H123 was the most distinctive residue of this site: a histidine on the target's surface, ringed by hydrophobic neighbors and able to both hydrogen-bond and stack. The target was 2-amino-4-hydroxy-6-hydroxymethyldihydropteridine pyrophosphokinase from Muribaculaceae, an enzyme of folate biosynthesis. The structures and binding effects described here were all computed, not measured, and would need experiments to confirm them.

Target sequence: MKIFLNLGSNLGCREEMLGRAVALIRGALPGRAVCSRMIETQAWGYESDNPFLNVGMTVEPECALSPMEVLRMVEGIQRELDPSPHRDEAGGYIDRAIDIDIIAIDDVVMDTPELTLPHPRMHLREFVLVPMAELAPDWCHPRFGLRVDEMAGDEPNGADG

Starting binder, a 75-residue minibinder: MSRYEEEEEKLYEFGERILEEEFRERGEKPSKKQLRFLRRYLRFTYLYEPEREEEIDYDEIVRAIRIFLKILERR

Computed backbone of the complex, before any changes:
Amino acid sequence: MKIFLNLGSNLGCREEMLGRAVALIRGALPGRAVCSRMIETQAWGYESDNPFLNVGMTVEPECALSPMEVLRMVEGIQRELDPSPHRDEAGGYIDRAIDIDIIAIDDVVMDTPELTLPHPRMHLREFVLVPMAELAPDWCHPRFGLRVDEMAGDEPNGADG
Amino acid sequence: MSRYEEEEEKLYEFGERILEEEFRERGEKPSKKQLRFLRRYLRFTYLYEPEREEEIDYDEIVRAIRIFLKILERR
């Protein structure tokens, strides 16, 4: 089984936080893990002075896990790294020390309230597509029939225009 | 009528308009089957998500349609 993760940080020492998250993931999911280059992007969906730093990660664990077991593992690591559940009263965006997203698990299609696989907007997110194309350019989206490099090839940086 | 139903129809109308413009640039028109497929694609992309409370970014829909065109070409 191959798990595709995307990790982001836009608060504090971003590179150190991403490095800690990667180390915790490798410890929790023993097996083969590979990271992409880190990329920097502007915050999505709100105004922030703090740009995001994102890294893609693939994990091939020695022992298979269910998608829900993977989700619980990721949530546990995220709580450990950011122990403050400081949700604002509106549930709005706050700058985050770490954000760990599950992008895909092999070609699994899952539509539950807790977890949608593949991530429903991965094909719109350069900070997801660029790292994933580096790690697995021939991964095929099970709903779209497109390889990740075909989705990522829609121009670097998008809006350089 | 719920706010979600109004936003869903606005999403479809906006996406269909963009697709029609892209086809017109090629001297073509999307079929009714292609428009129904577009609606399913947009529904998946924007309406499947536990955190769907975010407002739809209509500038992003242009990118969504460009990917949809690639899906159509693959077929």

In the starting model, the binder met the target through helix 2, the loop after it, and helix 3. On helix 2, binder Y41 hydrogen-bonded to target H123 and lay against H123 and F144, while T45 also hydrogen-bonded to H123. F44 covered target P120, R143 and F144. In the loop, E49 formed a salt bridge with target R121. On helix 3, I67 touched target H123 and M151, I71 sat against F144 and L146, and K70 and R74 reached the end of the site around L146 and E150. Each round below was compared with the working design, meaning the best-ranked design up to that point.

Edited by Y41R + E49Q + I71N, the working design was predicted to bind the target far less strongly, and it was kept unchanged. Y41 had hydrogen-bonded to target H123 and covered F144, E49 had paired with R121, and I71 had rested on F144 and L146. The model could not place the variant reliably, so no new contacts could be read. A likely reason was that arginine and asparagine suited the greasy surface of F144 poorly, but the mutations were not separated.

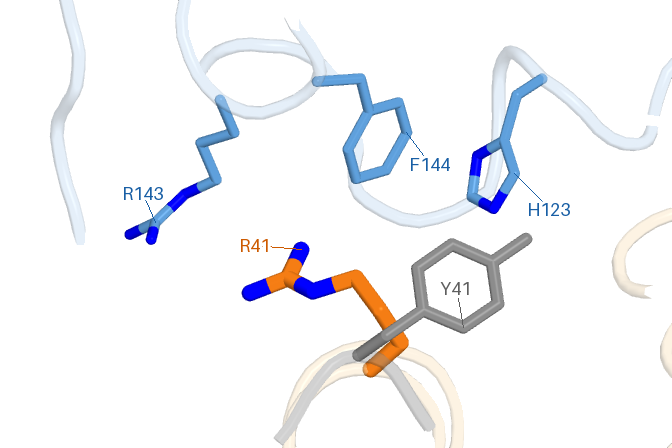
Close-up of Y41R near target H123, R143 and F144 (blue), with the old side chain in gray and the new one in orange, the variant laid onto the earlier design's pose. These views use one predicted model apiece and draw its polar contacts as dashes; only those that persist from model to model count as bonds in the text.

The thing to note about I67V was that it was predicted to leave the interaction with the target essentially alone; the working design stayed as it was. Position 67, on helix 3, had touched target H123 and M151. Valine kept H123 but lost M151. Nearby, binder A64 gained a contact with target L124 while T45 lost one. Valine is slightly smaller than isoleucine but equally hydrophobic, which probably explained why so little changed.

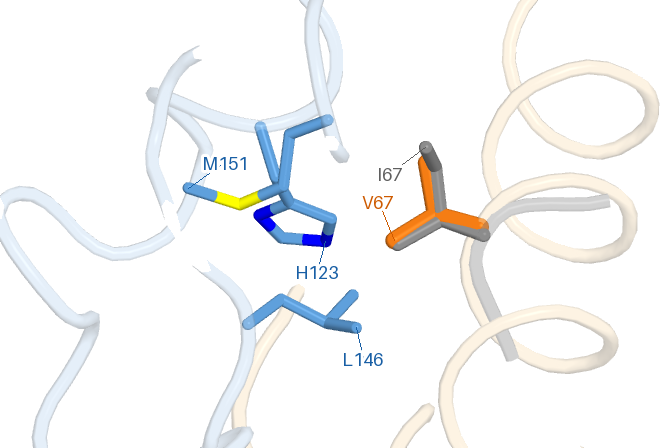
Close-up of I67V with target H123, L146 and M151.

For the R3A + E60Q + I67V variant, the outcome was similarly quiet: it was predicted to bind the target about the same, and it was not carried forward. R3, on helix 1, had no steady contact with the target before or after. E60, on helix 3, had lain against target L124 and formed a salt bridge with R125; glutamine kept the first and lost the second. V67 again held H123 without M151. The salt bridge from E60 therefore seemed to contribute little in this setting, although a small cost could have been masked by the other mutations.

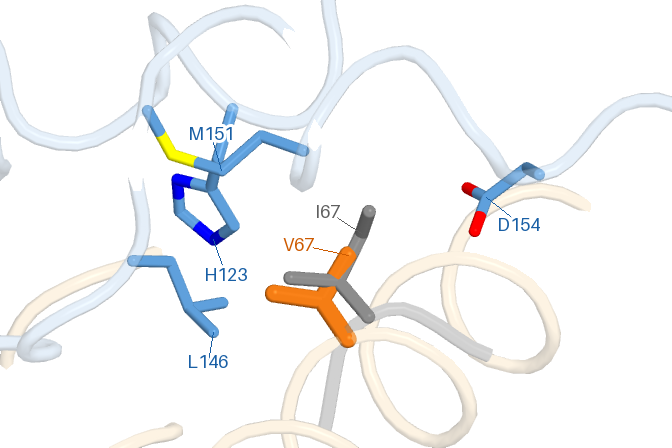
Close-up of I67V in the triple variant, with target H123, L146, M151 and D154.

T45E + E49Y + P50Q was flagged for a large loss of predicted affinity, and the working design was retained. T45 had been well used: its side chain hydrogen-bonded to target H123, its backbone hydrogen-bonded to R121, and it touched H123 and L124. E49 had supplied the salt bridge to R121, and P50 had made no steady contact. The variant gave no dependable pose. Tyrosine could not replace the negative charge of E49 opposite R121, which may have contributed, but the share of each mutation was unknown.

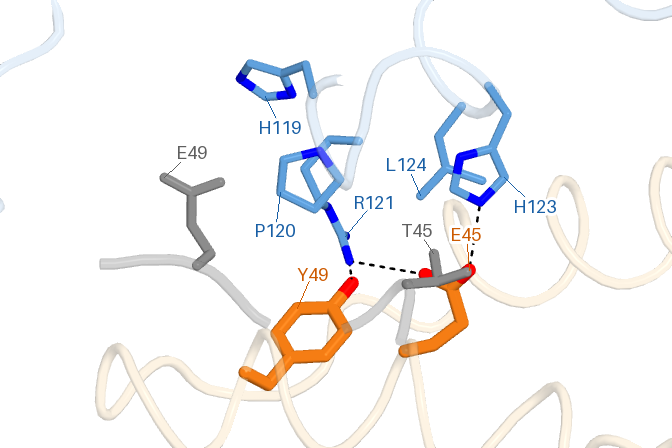
Close-up of T45E and E49Y with target H119, P120, R121, H123 and L124.

Introduced into the binder, E51Y gave a predicted affinity that was improved, and it became part of the working design. E51, in the loop after helix 2, had made no steady contact. Y51 lay against target T116, H119 and P120, and its backbone hydrogen-bonded to R121. The neighboring loop also engaged more fully: the backbone of Y46 hydrogen-bonded to R121, Y48 met T116, and E49 met P113. As this was a single mutation, the gain could be assigned to it. An aromatic ring probably suited the proline and histidine here better than a charged glutamate did.

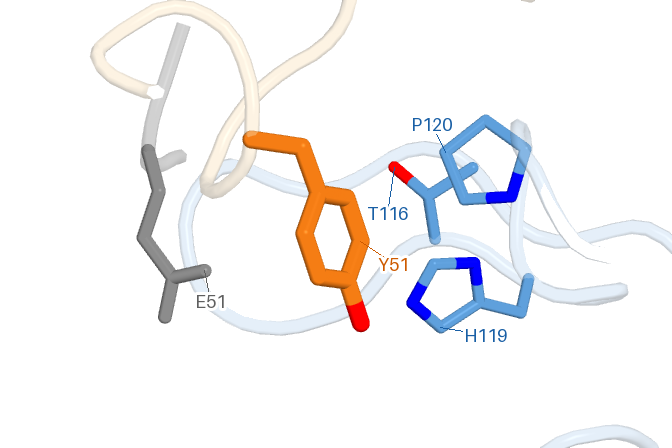
Close-up of E51Y with target T116, H119 and P120.

F44Y appeared inconsequential for predicted binding, and the working design did not change. F44 had covered target T116, P120, R143 and F144. Tyrosine kept all of these, added H141, and placed a side-chain hydrogen bond on the backbone of P118. Elsewhere, the backbone of E55 lost its hydrogen bond to R121, and R63 lost one to the backbone of M151. The aromatic ring was preserved, and the local gains may have been offset by those losses.

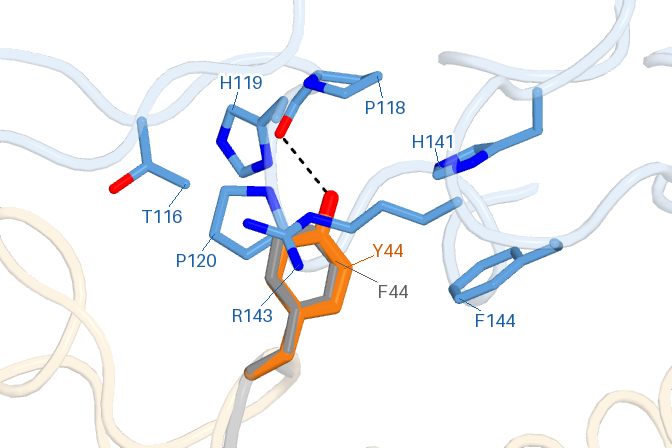
Close-up of F44Y with target T116, P118, H119, P120, H141, R143 and F144.

Edited by T45D + Y51K + I71L, the working design was predicted to bind the target far less strongly, so none of the three was kept. T45 had bonded to H123, Y51 had covered T116, H119 and P120, and I71 had sat on F144 and L146. No trustworthy pose emerged for the variant. Lysine lacks the aromatic ring that Y51 had laid on P120, a plausible part of the loss. Leucine was a mild change by comparison, but the round could not show whether it was harmless.

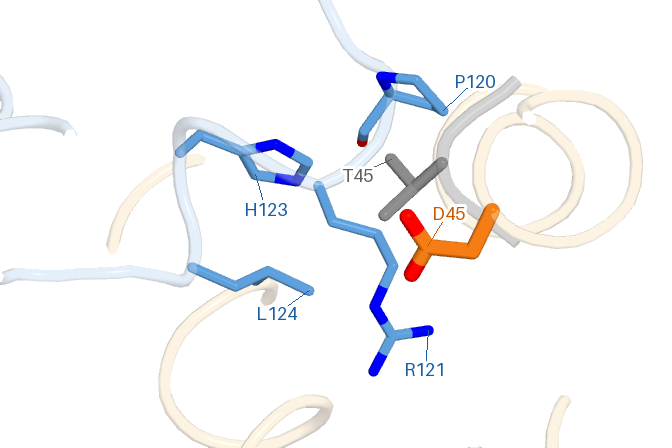
Close-up of T45D with target P120, R121, H123 and L124.

The thing to note about E49I + P50I was that it was predicted to weaken the interaction with the target greatly; the working design stood. E49 had touched target P113 and made a backbone hydrogen bond to T116, while P50 had rested on E114 and L115. In the variant the binder shifted on the target. I49 touched R121 instead, I50 had no steady contact, and T45 lost both its hydrogen bonds, to H123 and to R121. Isoleucine offers no charge to R121, so the new contact was probably a poor exchange.

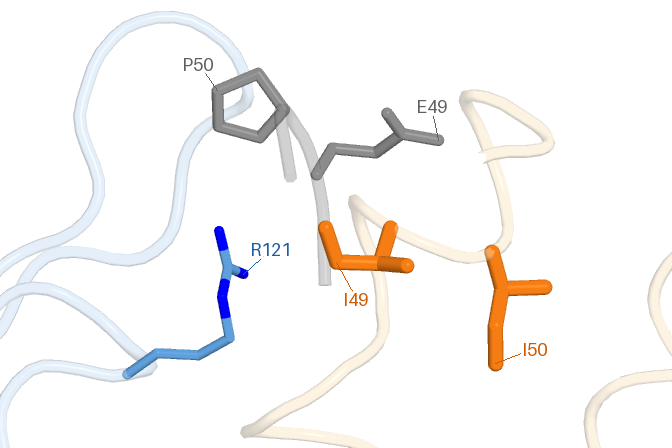
Close-up of E49I and P50I with target R121, the old binder laid onto the new pose.

For the E49D + R74K variant, the outcome was a plain one: it was predicted to bind the target worse, and it was set aside. D49 lost the contacts E49 had made with P113 and T116. K74, near the end of helix 3, still touched target L146 and kept the salt bridge with E150, but came close to the like charge of R147. Losses also appeared in the loop, where Y48 left D111, the backbone of Y51 left R121, and E54 lost its salt bridge with R125. Aspartate is shorter than glutamate, which may have reduced its reach, though the two mutations were not tested apart.

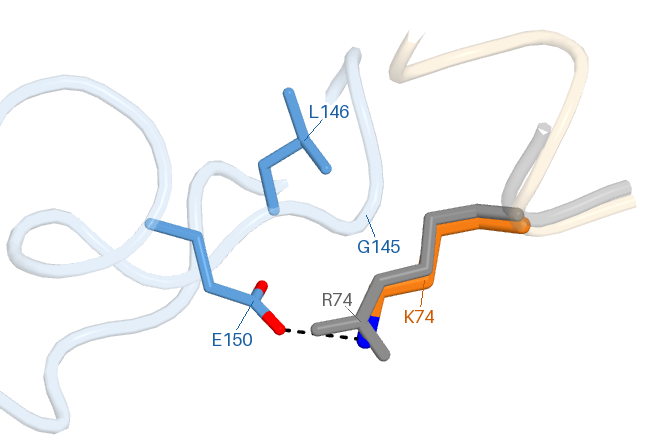
Close-up of R74K with target G145, L146 and E150.

K70Y was flagged for a large loss of predicted affinity, and K70 remained in the working design. K70, on helix 3, had lain against target L146 while its side chain hydrogen-bonded to the backbone of E150. Y70 still touched both residues but lost the hydrogen bond. At the loop, E54 turned to the target's Y93, and the backbone of E55 lost its bond to R121. Removing lysine's positive charge beside E150 probably did not help, but the contacts alone did not account for so large a drop.

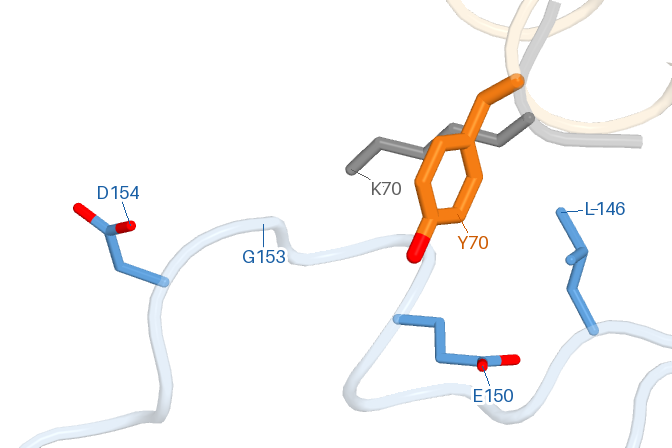
Close-up of K70Y with target L146, E150, G153 and D154.

Introduced into the binder, Y48R + Y51K + E54K gave a predicted affinity that was compromised, and the working design was left intact. R48 formed a salt bridge with target D111, and E49 regained its salt bridge with R121. Against this, K51 lost every steady contact Y51 had made, and K54 gave up salt bridges with R121 and R125, only grazing the target's Y46 and E47. The binder also shifted on the surface. Replacing a negative side chain with a positive one opposite two arginines was a likely contributor, though the mutations came together.

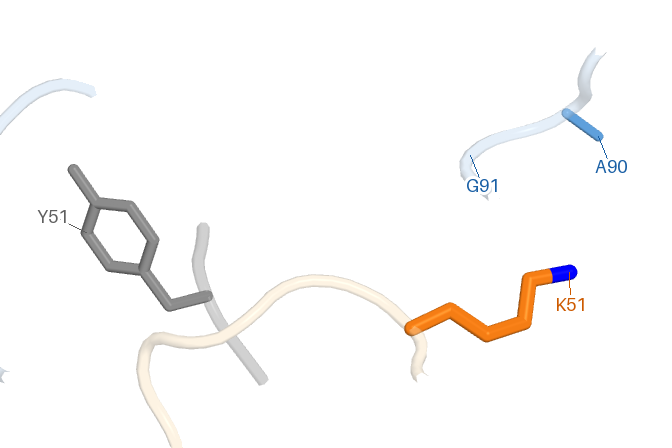
Close-up of Y51K with target A90 and G91, the old binder laid onto the new pose.

A64M + I71V + R74L appeared strongly detrimental to predicted binding, and it was not adopted. A64 had made only a slight contact with target L124, I71 had covered F144 and L146, and R74 had joined L146 to a salt bridge with E150. The variant could not be placed with confidence. Leucine cannot pair with E150 as arginine did, which was one probable cost; the larger methionine and smaller valine could not be judged separately.

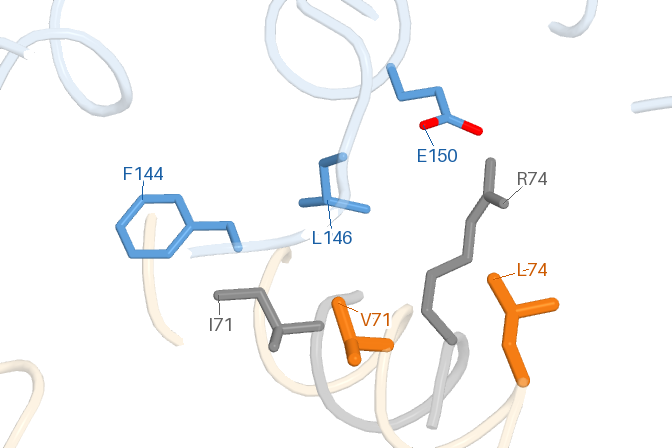
Close-up of I71V and R74L with target F144, L146 and E150, the variant laid onto the earlier design's pose.

Edited by F44Y + Y46F + R63K, the working design was predicted to bind the target more strongly, and all three mutations were carried forward. Y44 hydrogen-bonded to the backbone of target P118 and still covered P120, R143 and F144. F46 kept its backbone hydrogen bond to R121 and its contact with L124. K63 lost the side-chain bonds R63 had made to the backbones of L124 and M151, but gained a salt bridge with E126. F44Y had been neutral alone, so the gain probably depended on Y46F, R63K or the combination; the contacts did not settle which.

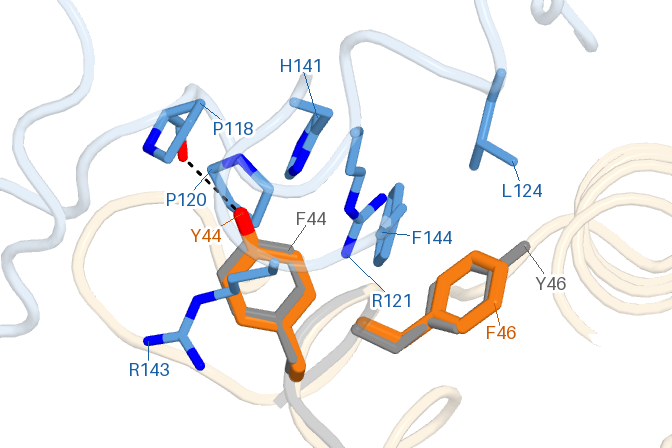
Close-up of F44Y and Y46F with target P118, P120, R121, L124, H141, R143 and F144.

The thing to note about Y41T + F46K + K70F was that it was predicted to weaken the interaction with the target greatly, and the working design was unchanged. Y41 had bonded to H123 and covered F144, F46 had touched L124, and K70 had bonded to the backbone of E150. No reliable pose was found. Threonine has no ring to lay on F144, a probable part of the loss, but the three effects could not be divided.

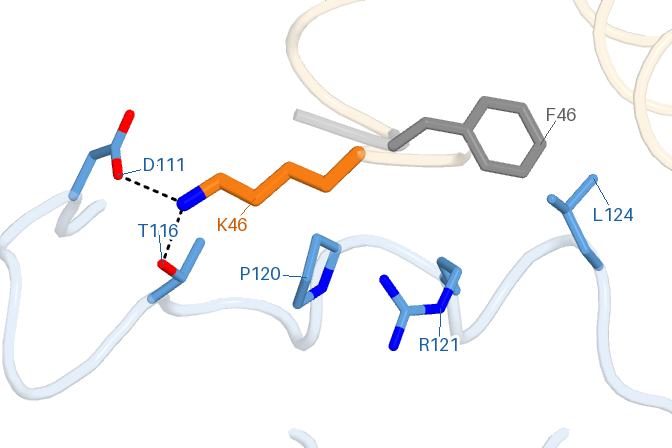
Close-up of F46K with target D111, T116, P120, R121 and L124.

For the Y48S + R74K variant, the outcome was again a plain one: it was predicted to bind the target better, and both mutations entered the working design. S48 gave up D111 but touched T116 and P120. K74 kept L146 and the salt bridge with E150, again near the like charge of R147. Y44 gained H141, while the backbone of T45 lost its bond to R121. The smaller serine may have let the loop sit closer to P120, but these mixed changes did not fully explain the gain, and neither mutation was isolated.

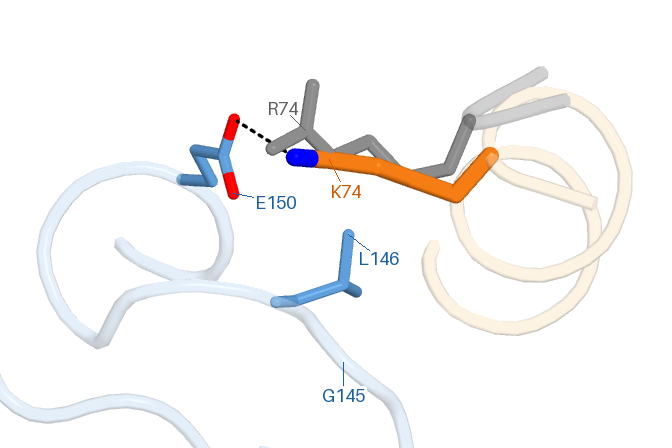
Close-up of R74K in the double variant, with target G145, L146 and E150.

K63R was flagged as a likely no-op for predicted affinity, and K63 was kept. K63 had lain against target L124. Arginine did the same and restored side-chain hydrogen bonds to the backbones of L124 and M151, without a net benefit. Both residues are long and positively charged, which probably made them interchangeable here.

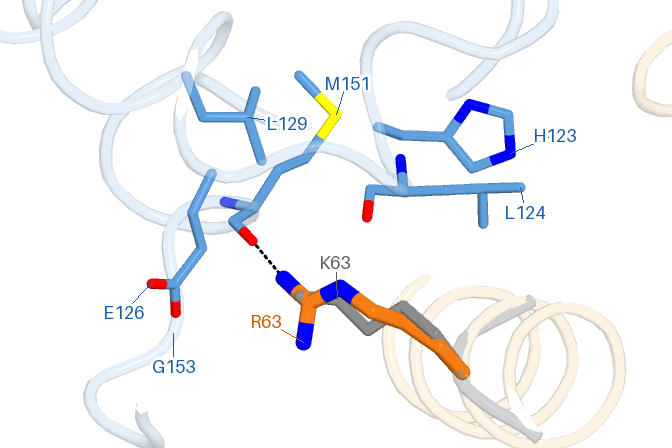
Close-up of K63R with target H123, L124, E126, L129, M151 and G153.

The best design overall was therefore the one reached with Y48S + R74K. It differed from the start by F44Y, Y46F, Y48S, E51Y, R63K and R74K, and it was predicted to bind far better than the starting binder, with a confidently modelled interface.

Final binder: MSRYEEEEEKLYEFGERILEEEFRERGEKPSKKQLRFLRRYLRYTFLSEPYREEEIDYDEIVKAIRIFLKILEKR

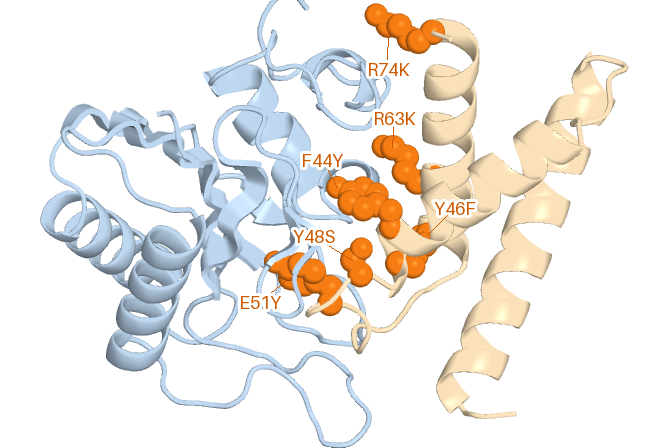
The whole final complex, with the target in pale blue, the binder in pale orange and the side chains that differ from the start as orange spheres.

Taken together, the predictions favored a binder that met this target with aromatic rings at positions 41, 44 and 51. Y41 served H123 and F144, Y44 served P120 and F144, and Y51 served H119 and P120. Only the gain at 51 was shown by a single mutation; at 44, phenylalanine and tyrosine ranked alike when compared directly. T45 was best left as a small polar residue beside H123, since both acidic replacements fell in variants that ranked far worse.

Around R121 and R125, the predictions favored keeping E49 and E54. Every replacement of E49, including the conservative aspartate, came with a loss, though always alongside another mutation. P50 was also best left alone, with the same caveat. On helix 3, K70 was the clearest position to preserve, because K70Y alone was costly. I71 was best kept as isoleucine, as asparagine, leucine and valine all appeared in failing combinations. Position 74 favored a positive charge for E150: lysine appeared in both a better and a worse variant, and leucine only in a much worse one.

Some positions were forgiving: 67 accepted valine, and 63 accepted lysine or arginine. The main things to avoid were positive charge facing R121 and R125, loss of the rings over H123, F144 and P120, and replacement of K70 by an aromatic residue.